# Mutations in a minibinder against a Bacteroidota thioredoxin domain-containing protein

The target is a thioredoxin domain-containing protein from Bacteroidota.

Target sequence: MKHILLIAFIIGLGILTRAESEYTITSDGTHKILKGLISRDMLEKDAAFSWFHQNRCAYTPDAALTALVRANTTQVRFLVFTATWNEDAQYILPGFYSLMDAASVRPDQVTLIGVDQEKKTLYHLTEHMHITSIPTFIVLKNGKEIGRVQPKDKYSPWEKDLSAILETH

Starting binder sequence: MPKSFIKFLKENQPEAYEVFKIAIALYLEKGGKPSESLEEKLESKNFSKDGDYSGIDEVFDELSDEELAEVESDFYEKMKDN

This is the structural model for those sequences.
């Protein structure tokens, strides 16, 4: 468990490689499944996820919610549990990113985590954080969870839930 | 310029840093103890109670690169099965 000073440079290279492999790709025969720490770019750049670009472009963020999110951008982070195989997430997640873009939330303020079909992911996070539905958007302000947006399906008013969290914090 | 993995993420991949920070906070709350010398620095912090992860930022700021690497190594050993 101890490091030697000479090894610190080699550890730096190992750290970069490890961070790039914090996700896996599988298939259930119909869907390409991203599990672990993933990125918006993975969803933008792969034809298997064409729903992401399409649904993001079709979504117009509410102006009042956009202003509310923008007023909080210096203090908020979002921890997002999603599933590339899940229809509700395929509809909701792109709209969330349209809102983030409209509100000038930087990409590095959104942590995107993919789950497998058992809703498992890296570091036992879904078990430890009690993530039981997908998608789930955890709102962090100054390092503290101030609320969760947990839509029941693609028709749920996730925008109202997010507004309520930000208005009371 | 030797750096711990934690500090590398904080500087270069803040979104990855956030998930790693939360995962380590959960590991510490479950009794993770990388060494006796670190135990005193870790015992008085609230790392994840009520979803408040701000205490782990304070710990990361107080620890040396070697101490952070020790926490990282123990975390990976205990959490690697997912």
């Amino acid at each position: 468990m101890k490091h030697i000073l000479l090894i610190a440079f080699i550890i730096g290279l190992g750290i970069l490689t490890r961070a790039e492999s914090e996700y896996t790709i599988t298939s259930d025969g119909t869907h390409k499944i991203l599990k672990g720490l993933i990125s918006r770019d993975m969803l933008e750049k792969d034809a298997a996820f064409s729903w992401f670009h399409q649904n993001r472009c079709a979504y117009t963020p509410d102006a009042a919610l956009t202003a509310l999110v923008r007023a909080n951008t210096t203090q908020v982070r979002f921890l997002v549990f999603t599933a590339t195989w899940n229809e509700d997430a395929q509809y909701i997640l792109p709209g969330f990113y349209s809102l983030m873009d409209a509100a000038s939330v930087r990409p590095d303020q959104v942590t995107l985590i993919g789950v497998d079909q058992e809703k498992k992911t890296l570091y036992h996070l879904t078990e430890h954080m009690h993530i039981t539905s997908i998608p789930t958007f955890i709102v962090l302000k100054n390092g503290k969870e101030i609320g969760r947006v947990q839509p029941k399906d693609k028709y749920s008013p996730w925008e109202k839930d997010l507004s309520a969290i930000l208005e009371t914090h | 310029m030797p750096k711990s993995f934690i500090k590398f993420l904080k500087e270069n991949q803040p979104e990855a840093y956030e998930v790693f920070k939360i995962a380590i906070a959960l590991y510490l709350e479950k009794g993770g103890k990388p060494s006796e010398s670190l135990e005193e620095k870790l015992e008085s912090k609230n790392f994840s109670k009520d979803g408040d992860y701000s205490g782990i930022d304070e710990v990361f700021d107080e620890l040396s690169d070697e101490e952070l690497a020790e926490v990282e190594s123990d975390f990976y050993e205990k959490m690697k099965d997912n």

All structures and binding outcomes described here are computed predictions, and none has been checked by experiment.

## Round 1: Ile22Met

Ile22Met, in the binder's second helix, is predicted to bind far worse than the starting design. Ile22 rests against target Met129, whereas the methionine variant cannot be placed reliably on the target. Both side chains are hydrophobic, so the compact, branched shape of isoleucine may be what matters.

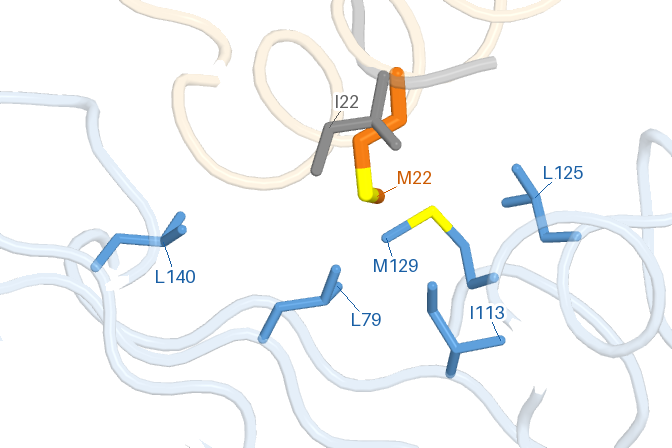
Ile22Met, with the old side chain in gray, the new one in orange and target residues, including Ile113, Leu125 and Met129, in blue. Here and below, any dashes link polar atoms that lie close in one sampled model; the discussion ignores those that don't recur across predictions.

## Round 2: Gly51Leu

The loop mutation Gly51Leu makes predicted binding much worse. Gly51 forms a main-chain hydrogen bond with the backbone of target Glu145, and with leucine no dependable complex emerges. Glycine can adopt backbone angles that other residues resist, which may be necessary for this pairing.

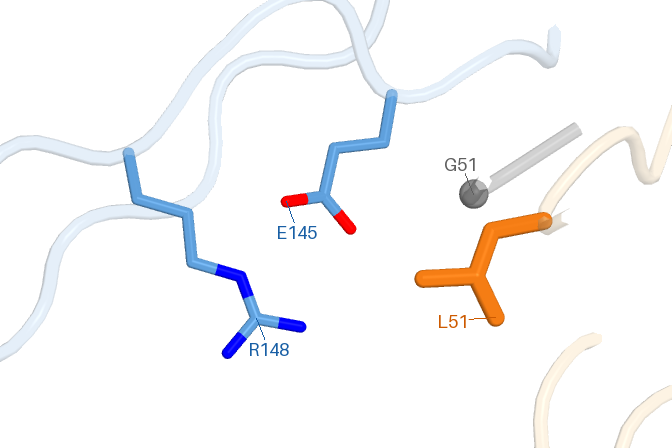
Gly51Leu beside target Glu145 and Arg148.

## Round 3: Glu18Arg

With Glu18Arg in helix 2, the design is predicted to bind far worse. Glu18 lies against target Arg77 and forms a salt bridge with it, while the variant has no well-defined binding position. The likely cause is that an attractive pair becomes two positive charges.

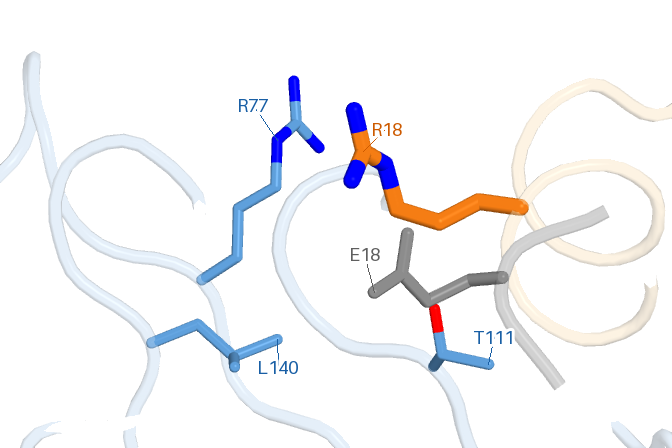
Glu18Arg with target Arg77, Thr111 and Leu140.

## Round 4: Glu15Ile

Glu15Ile, one turn earlier in the helix, is predicted to bind worse. Glu15 contacts target Asp108 and Thr111, with a backbone hydrogen bond to the latter, but the variant's placement is uncertain. A branched, nonpolar side chain plausibly suits this polar patch poorly. The starting design remains the running best.

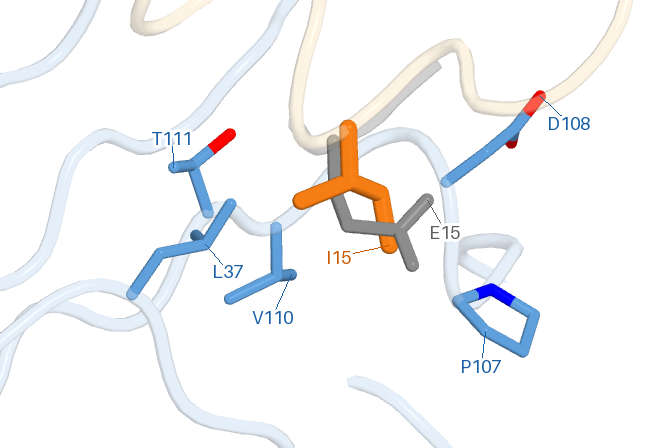
Glu15Ile near target Leu37, Asp108 and Thr111.

## Round 5: Phe5Leu

Phe5Leu, in helix 1, is predicted to bind better and becomes the running best. Phe5 only grazes target Ile15 and Ala19, whereas leucine settles against that isoleucine. Elsewhere, binder Leu26 loses its packing against target His128. The smaller side chain may be easier to accommodate beside the target's hydrophobic N-terminal segment.

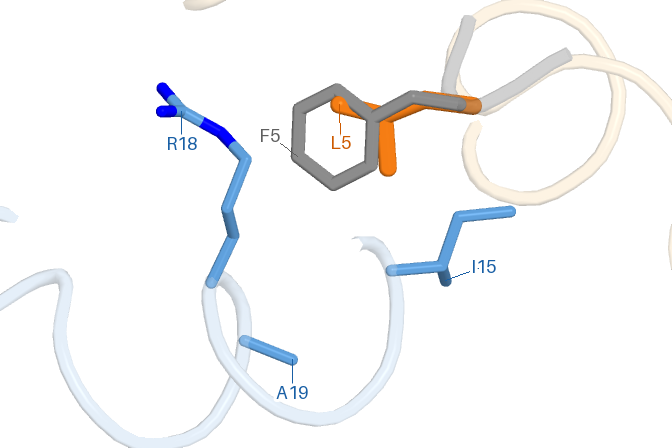
Phe5Leu with target Ile15, Arg18 and Ala19.

## Round 6: Tyr53Asn

Adding Tyr53Asn, in helix 4, gives a design predicted to bind far worse than the running best. Tyr53 leans on target Leu140 and pairs its backbone with that of target Gly143. Asparagine could in principle keep the backbone bond, yet no convincing complex forms, which suggests that the large ring is important.

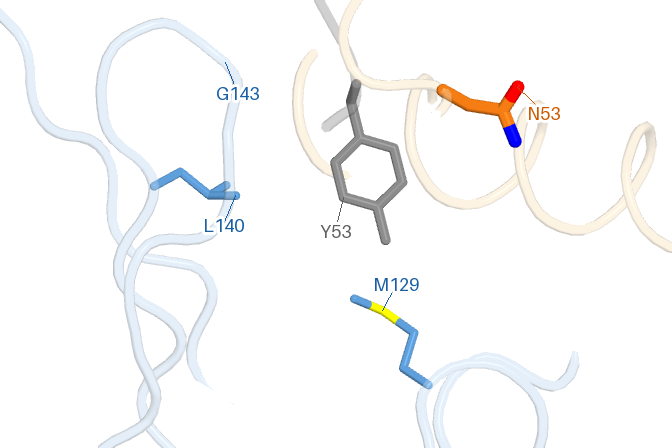
Tyr53Asn, superimposed on the earlier design's pose, with target Met129, Leu140 and Gly143.

## Round 7: Tyr53Phe

Predicted binding is worse with Tyr53Phe, which removes only the hydroxyl. The backbone bond to target Gly143 survives, but the packing against target Leu140 is lost, as is that between binder Glu18 and target Arg77. The hydroxyl may help position the ring, although it has no evident hydrogen-bond partner on the target.

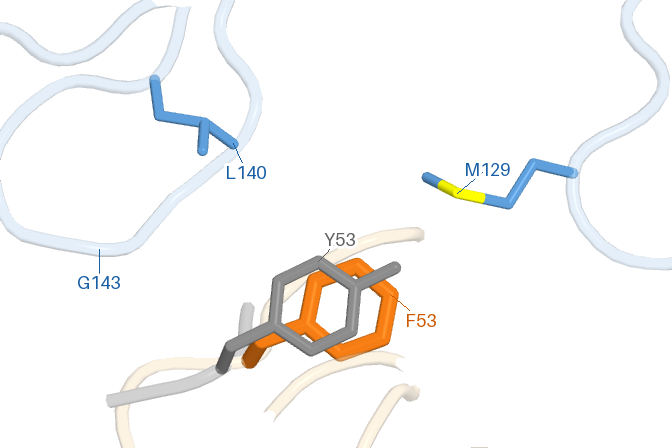
Tyr53Phe beside target Met129, Leu140 and Gly143.

## Round 8: Phe75Tyr

Phe75Tyr adds a hydroxyl in helix 5 and is predicted to bind much worse. Phe75 sits against target Tyr123, while the variant finds no reliable docking position. The site may lack room for the extra group, or bury it without a polar partner.

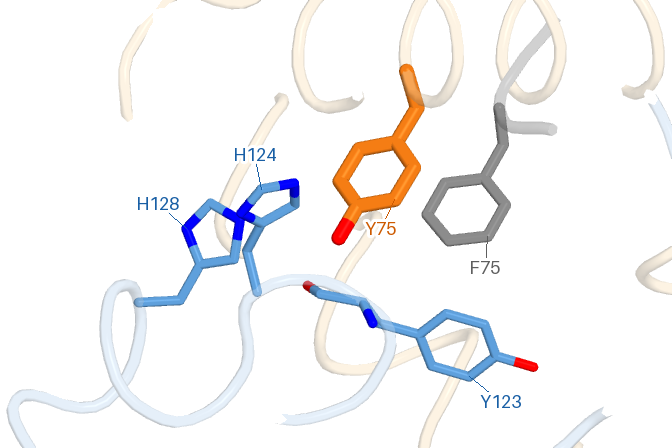
Phe75Tyr with target Tyr123, His124 and His128.

## Round 9: Asp52Gln

The design carrying the loop mutation Asp52Gln is predicted to bind far worse. Asp52 contacts target Lys144, and with glutamine the arrangement of the complex becomes uncertain. Losing a negative charge near the lysine could be responsible, as could a change in loop shape between binder Gly51 and Tyr53, both of which pair with the target's backbone.

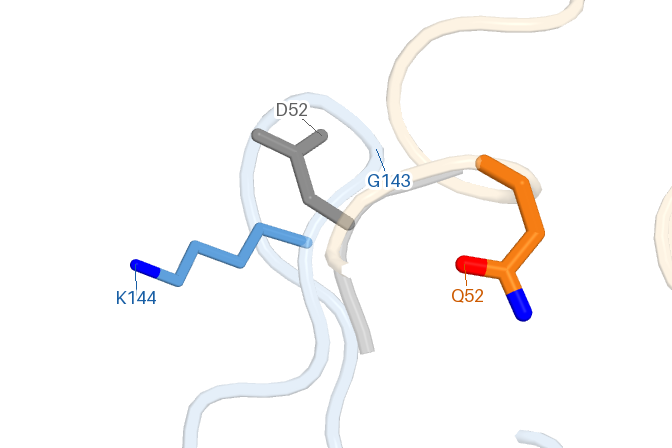
Asp52Gln, overlaid on the earlier design's pose, with target Gly143 and Lys144.

## Round 10: Tyr53Ser

Tyr53Ser leads to far worse predicted binding. Where tyrosine engages target Leu140 and Gly143, serine yields no trustworthy model of the complex. Its short polar side chain probably cannot cover the leucine as a ring does. The running best still carries Phe5Leu alone.

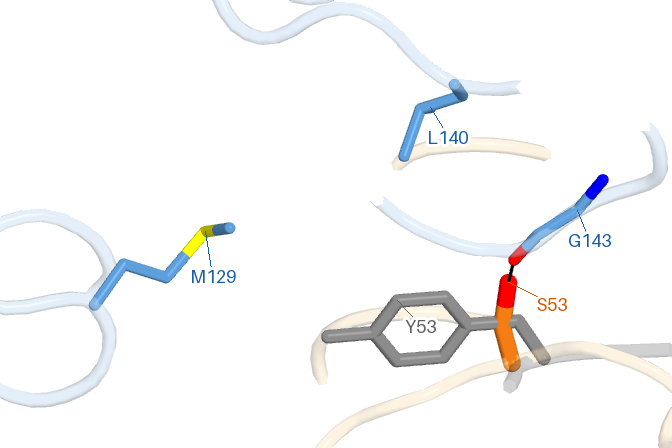
Tyr53Ser near target Met129, Leu140 and Gly143.

## Round 11: Leu26Phe

With Leu26Phe in helix 2, the design is predicted to bind better, and the mutation joins Phe5Leu in the running best. Leu26 only brushes target Leu125, His128 and Met129, whereas phenylalanine packs against the latter two. The larger ring seems to span a gap that leucine leaves open. Binder Val19 also exchanges its contact with target Leu37 for contacts with Leu122 and Tyr123, so the benefit may not be purely local.

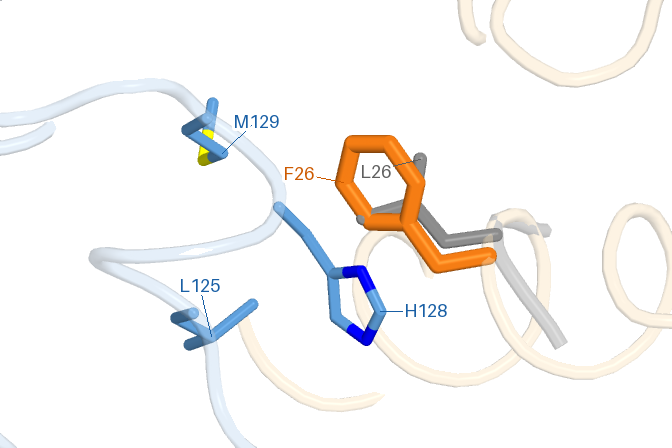
Leu26Phe with target Leu125, His128 and Met129.

## Round 12: Met1Leu

Met1Leu, at the binder's N-terminus, leaves predicted binding essentially unchanged and is not kept. Met1 has no consistent partner, while leucine reaches target Ile10. Meanwhile binder Val19 loses contact with target Leu122. These changes may cancel, or both may matter little.

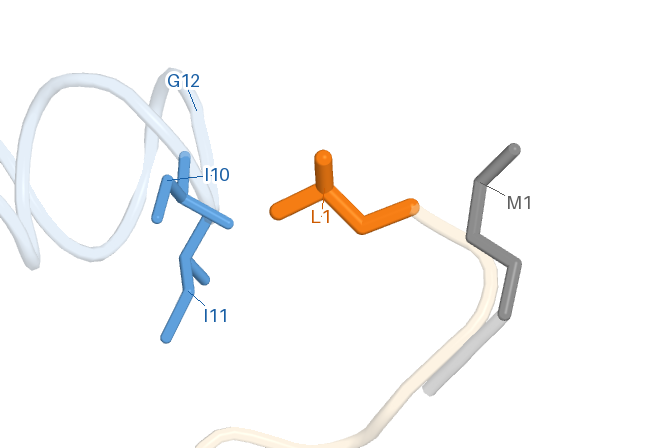
Met1Leu, with the old binder superimposed on the new pose, near target Ile10, Ile11 and Gly12.

## Round 13: Tyr53Gln

Tyr53Gln is predicted to bind far worse than the running best. The tyrosine's contacts with target Leu140 and Gly143 give way to a poorly defined complex. Glutamine is longer than asparagine or serine but fares similarly, suggesting that reach and polarity cannot replace an aromatic surface.

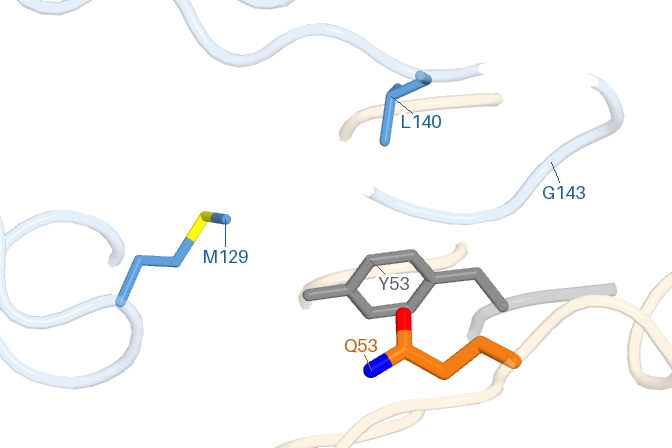
Tyr53Gln beside target Met129, Leu140 and Gly143.

## Round 14: Leu5Glu

The Leu5Glu variant is predicted to bind about as well as the running best, so leucine stays. In this background Leu5 makes only glancing contact with target Ala19, while glutamate lies against target Arg18 and forms a salt bridge. That attraction may do little more than repay the cost of stripping water from the charges. Tolerance of such different residues also hints that Phe5Leu helps mainly by removing the ring.

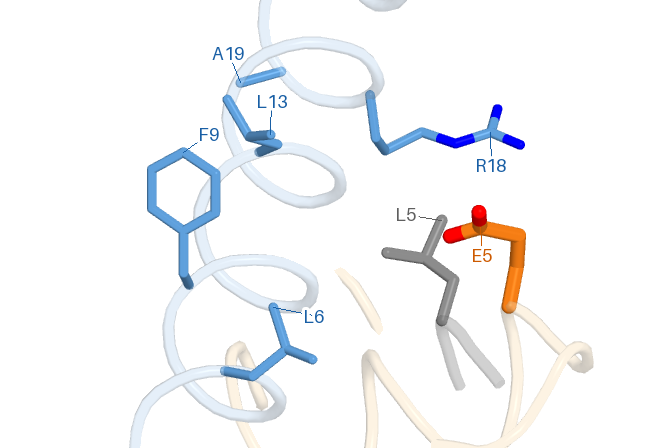
Leu5Glu among target Leu6, Phe9, Leu13, Arg18 and Ala19.

## Round 15: Asn82Tyr

At the C-terminus, Asn82Tyr makes no appreciable difference to predicted binding and is set aside. Asn82 contacts target His124 and has a backbone hydrogen bond to it, whereas tyrosine scarcely meets it. These terminal interactions therefore appear to contribute little.

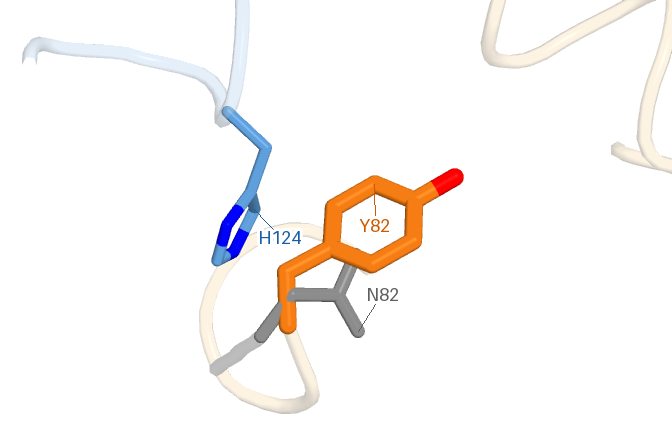
Asn82Tyr with target His124.

## Round 16: Phe75Leu

Predicted binding becomes far worse with Phe75Leu. Leucine still contacts target Tyr123, as phenylalanine does, but the binder moves on the target. Taken with Phe75Tyr, this suggests that the size and shape of an unsubstituted ring help hold the binder in place.

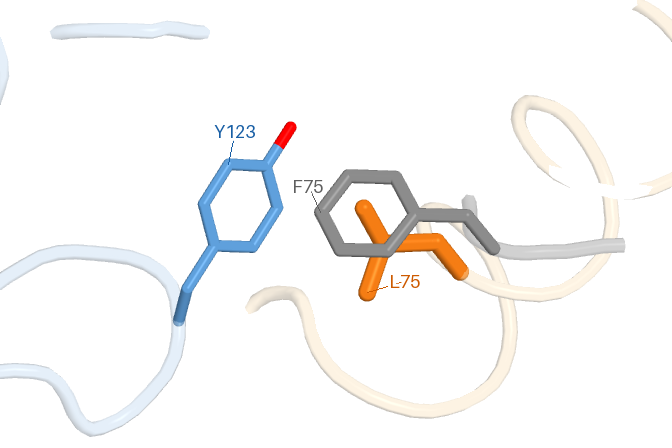
Phe75Leu beside target Tyr123.

## Round 17: Phe20Leu

Phe20Leu, in helix 2, is predicted to bind better and is carried into the running best. Phe20 presses against target Glu22 and Tyr123, while leucine only skims Tyr123. Hydrogen bonds appear elsewhere, between the backbones of binder Ser54 and target Gly143 and between binder Tyr76 and target Tyr123. Reducing bulk here may allow other parts of the binder to seat more closely.

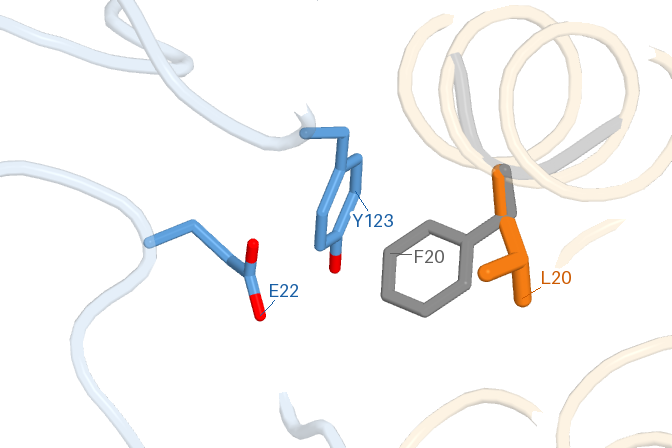
Phe20Leu with target Glu22 and Tyr123.

## Round 18: Glu15Asn

Glu15Asn is predicted to bind about the same as the running best and is not retained. Asparagine keeps the packing against target Asp108 and Thr111, and hydrogen bonds to target Arg77, Thr111 and the backbones of Pro107 and Val110. The binder shifts, however, and its Glu18 packs against target Arg77 in place of Leu140. Backbone hydrogen bonds from binder Pro14 to target Arg77 and from binder Ser54 to target Gly143 disappear, so the local gains appear to be offset.

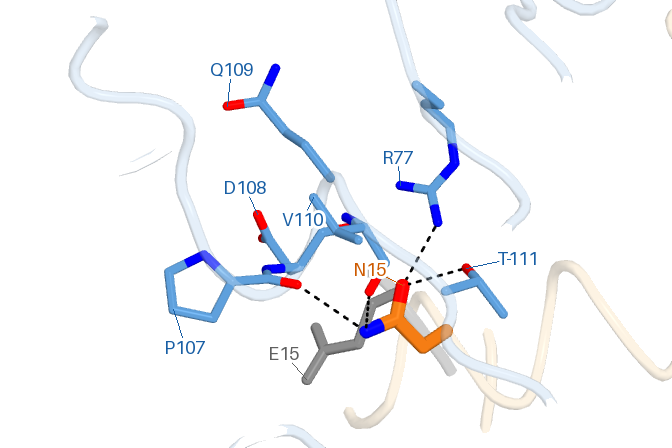
Glu15Asn with target Arg77 and the stretch from Pro107 to Thr111.

## The resulting design: Phe5Leu, Phe20Leu and Leu26Phe

The best design overall combines Phe5Leu, Phe20Leu and Leu26Phe. It is predicted to bind far better than the starting design, and its interface is modelled with confidence.

Final binder sequence: MPKSLIKFLKENQPEAYEVLKIAIAFYLEKGGKPSESLEEKLESKNFSKDGDYSGIDEVFDELSDEELAEVESDFYEKMKDN

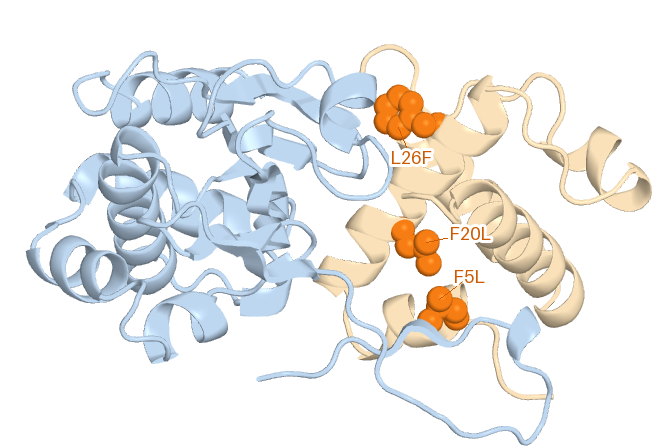
The whole final complex, with the target in pale blue, the binder in pale orange and the side chains that differ from the start as orange spheres.

## What the target wants from a binder

The predictions favor a second helix that is polar near its start and hydrophobic further along. Binder position 15 accepts glutamate or asparagine beside target Asp108 and Thr111, and Glu18 supplies a negative charge for target Arg77. Binder Val19 and Ile22 offer branched nonpolar side chains to target Leu37, Ile113 and Met129. The preferred size depends on the site: phenylalanine is favored at position 26, where it reaches target His128 and Met129, but leucine is favored over it at positions 20 and 5.

Beyond this helix, binder residues 51 to 54 pair with the target's backbone at Gly143 and Glu145, and the models favor keeping glycine at 51, aspartate at 52 and tyrosine at 53. In helix 5, binder Phe75, Tyr76 and Met79 gather around target Tyr123, with phenylalanine preferred at 75 over both tyrosine and leucine.

The changes to avoid, according to the predictions, are isoleucine at 15, charge reversal at 18, methionine at 22, added bulk at 51, glutamine at 52 and loss of the ring at 53 or 75. The mutations tried at the binder's termini bring no gain. Throughout, a new contact is best judged together with its effect on the rest of the interface, since added packing or hydrogen bonds can leave predicted binding unchanged.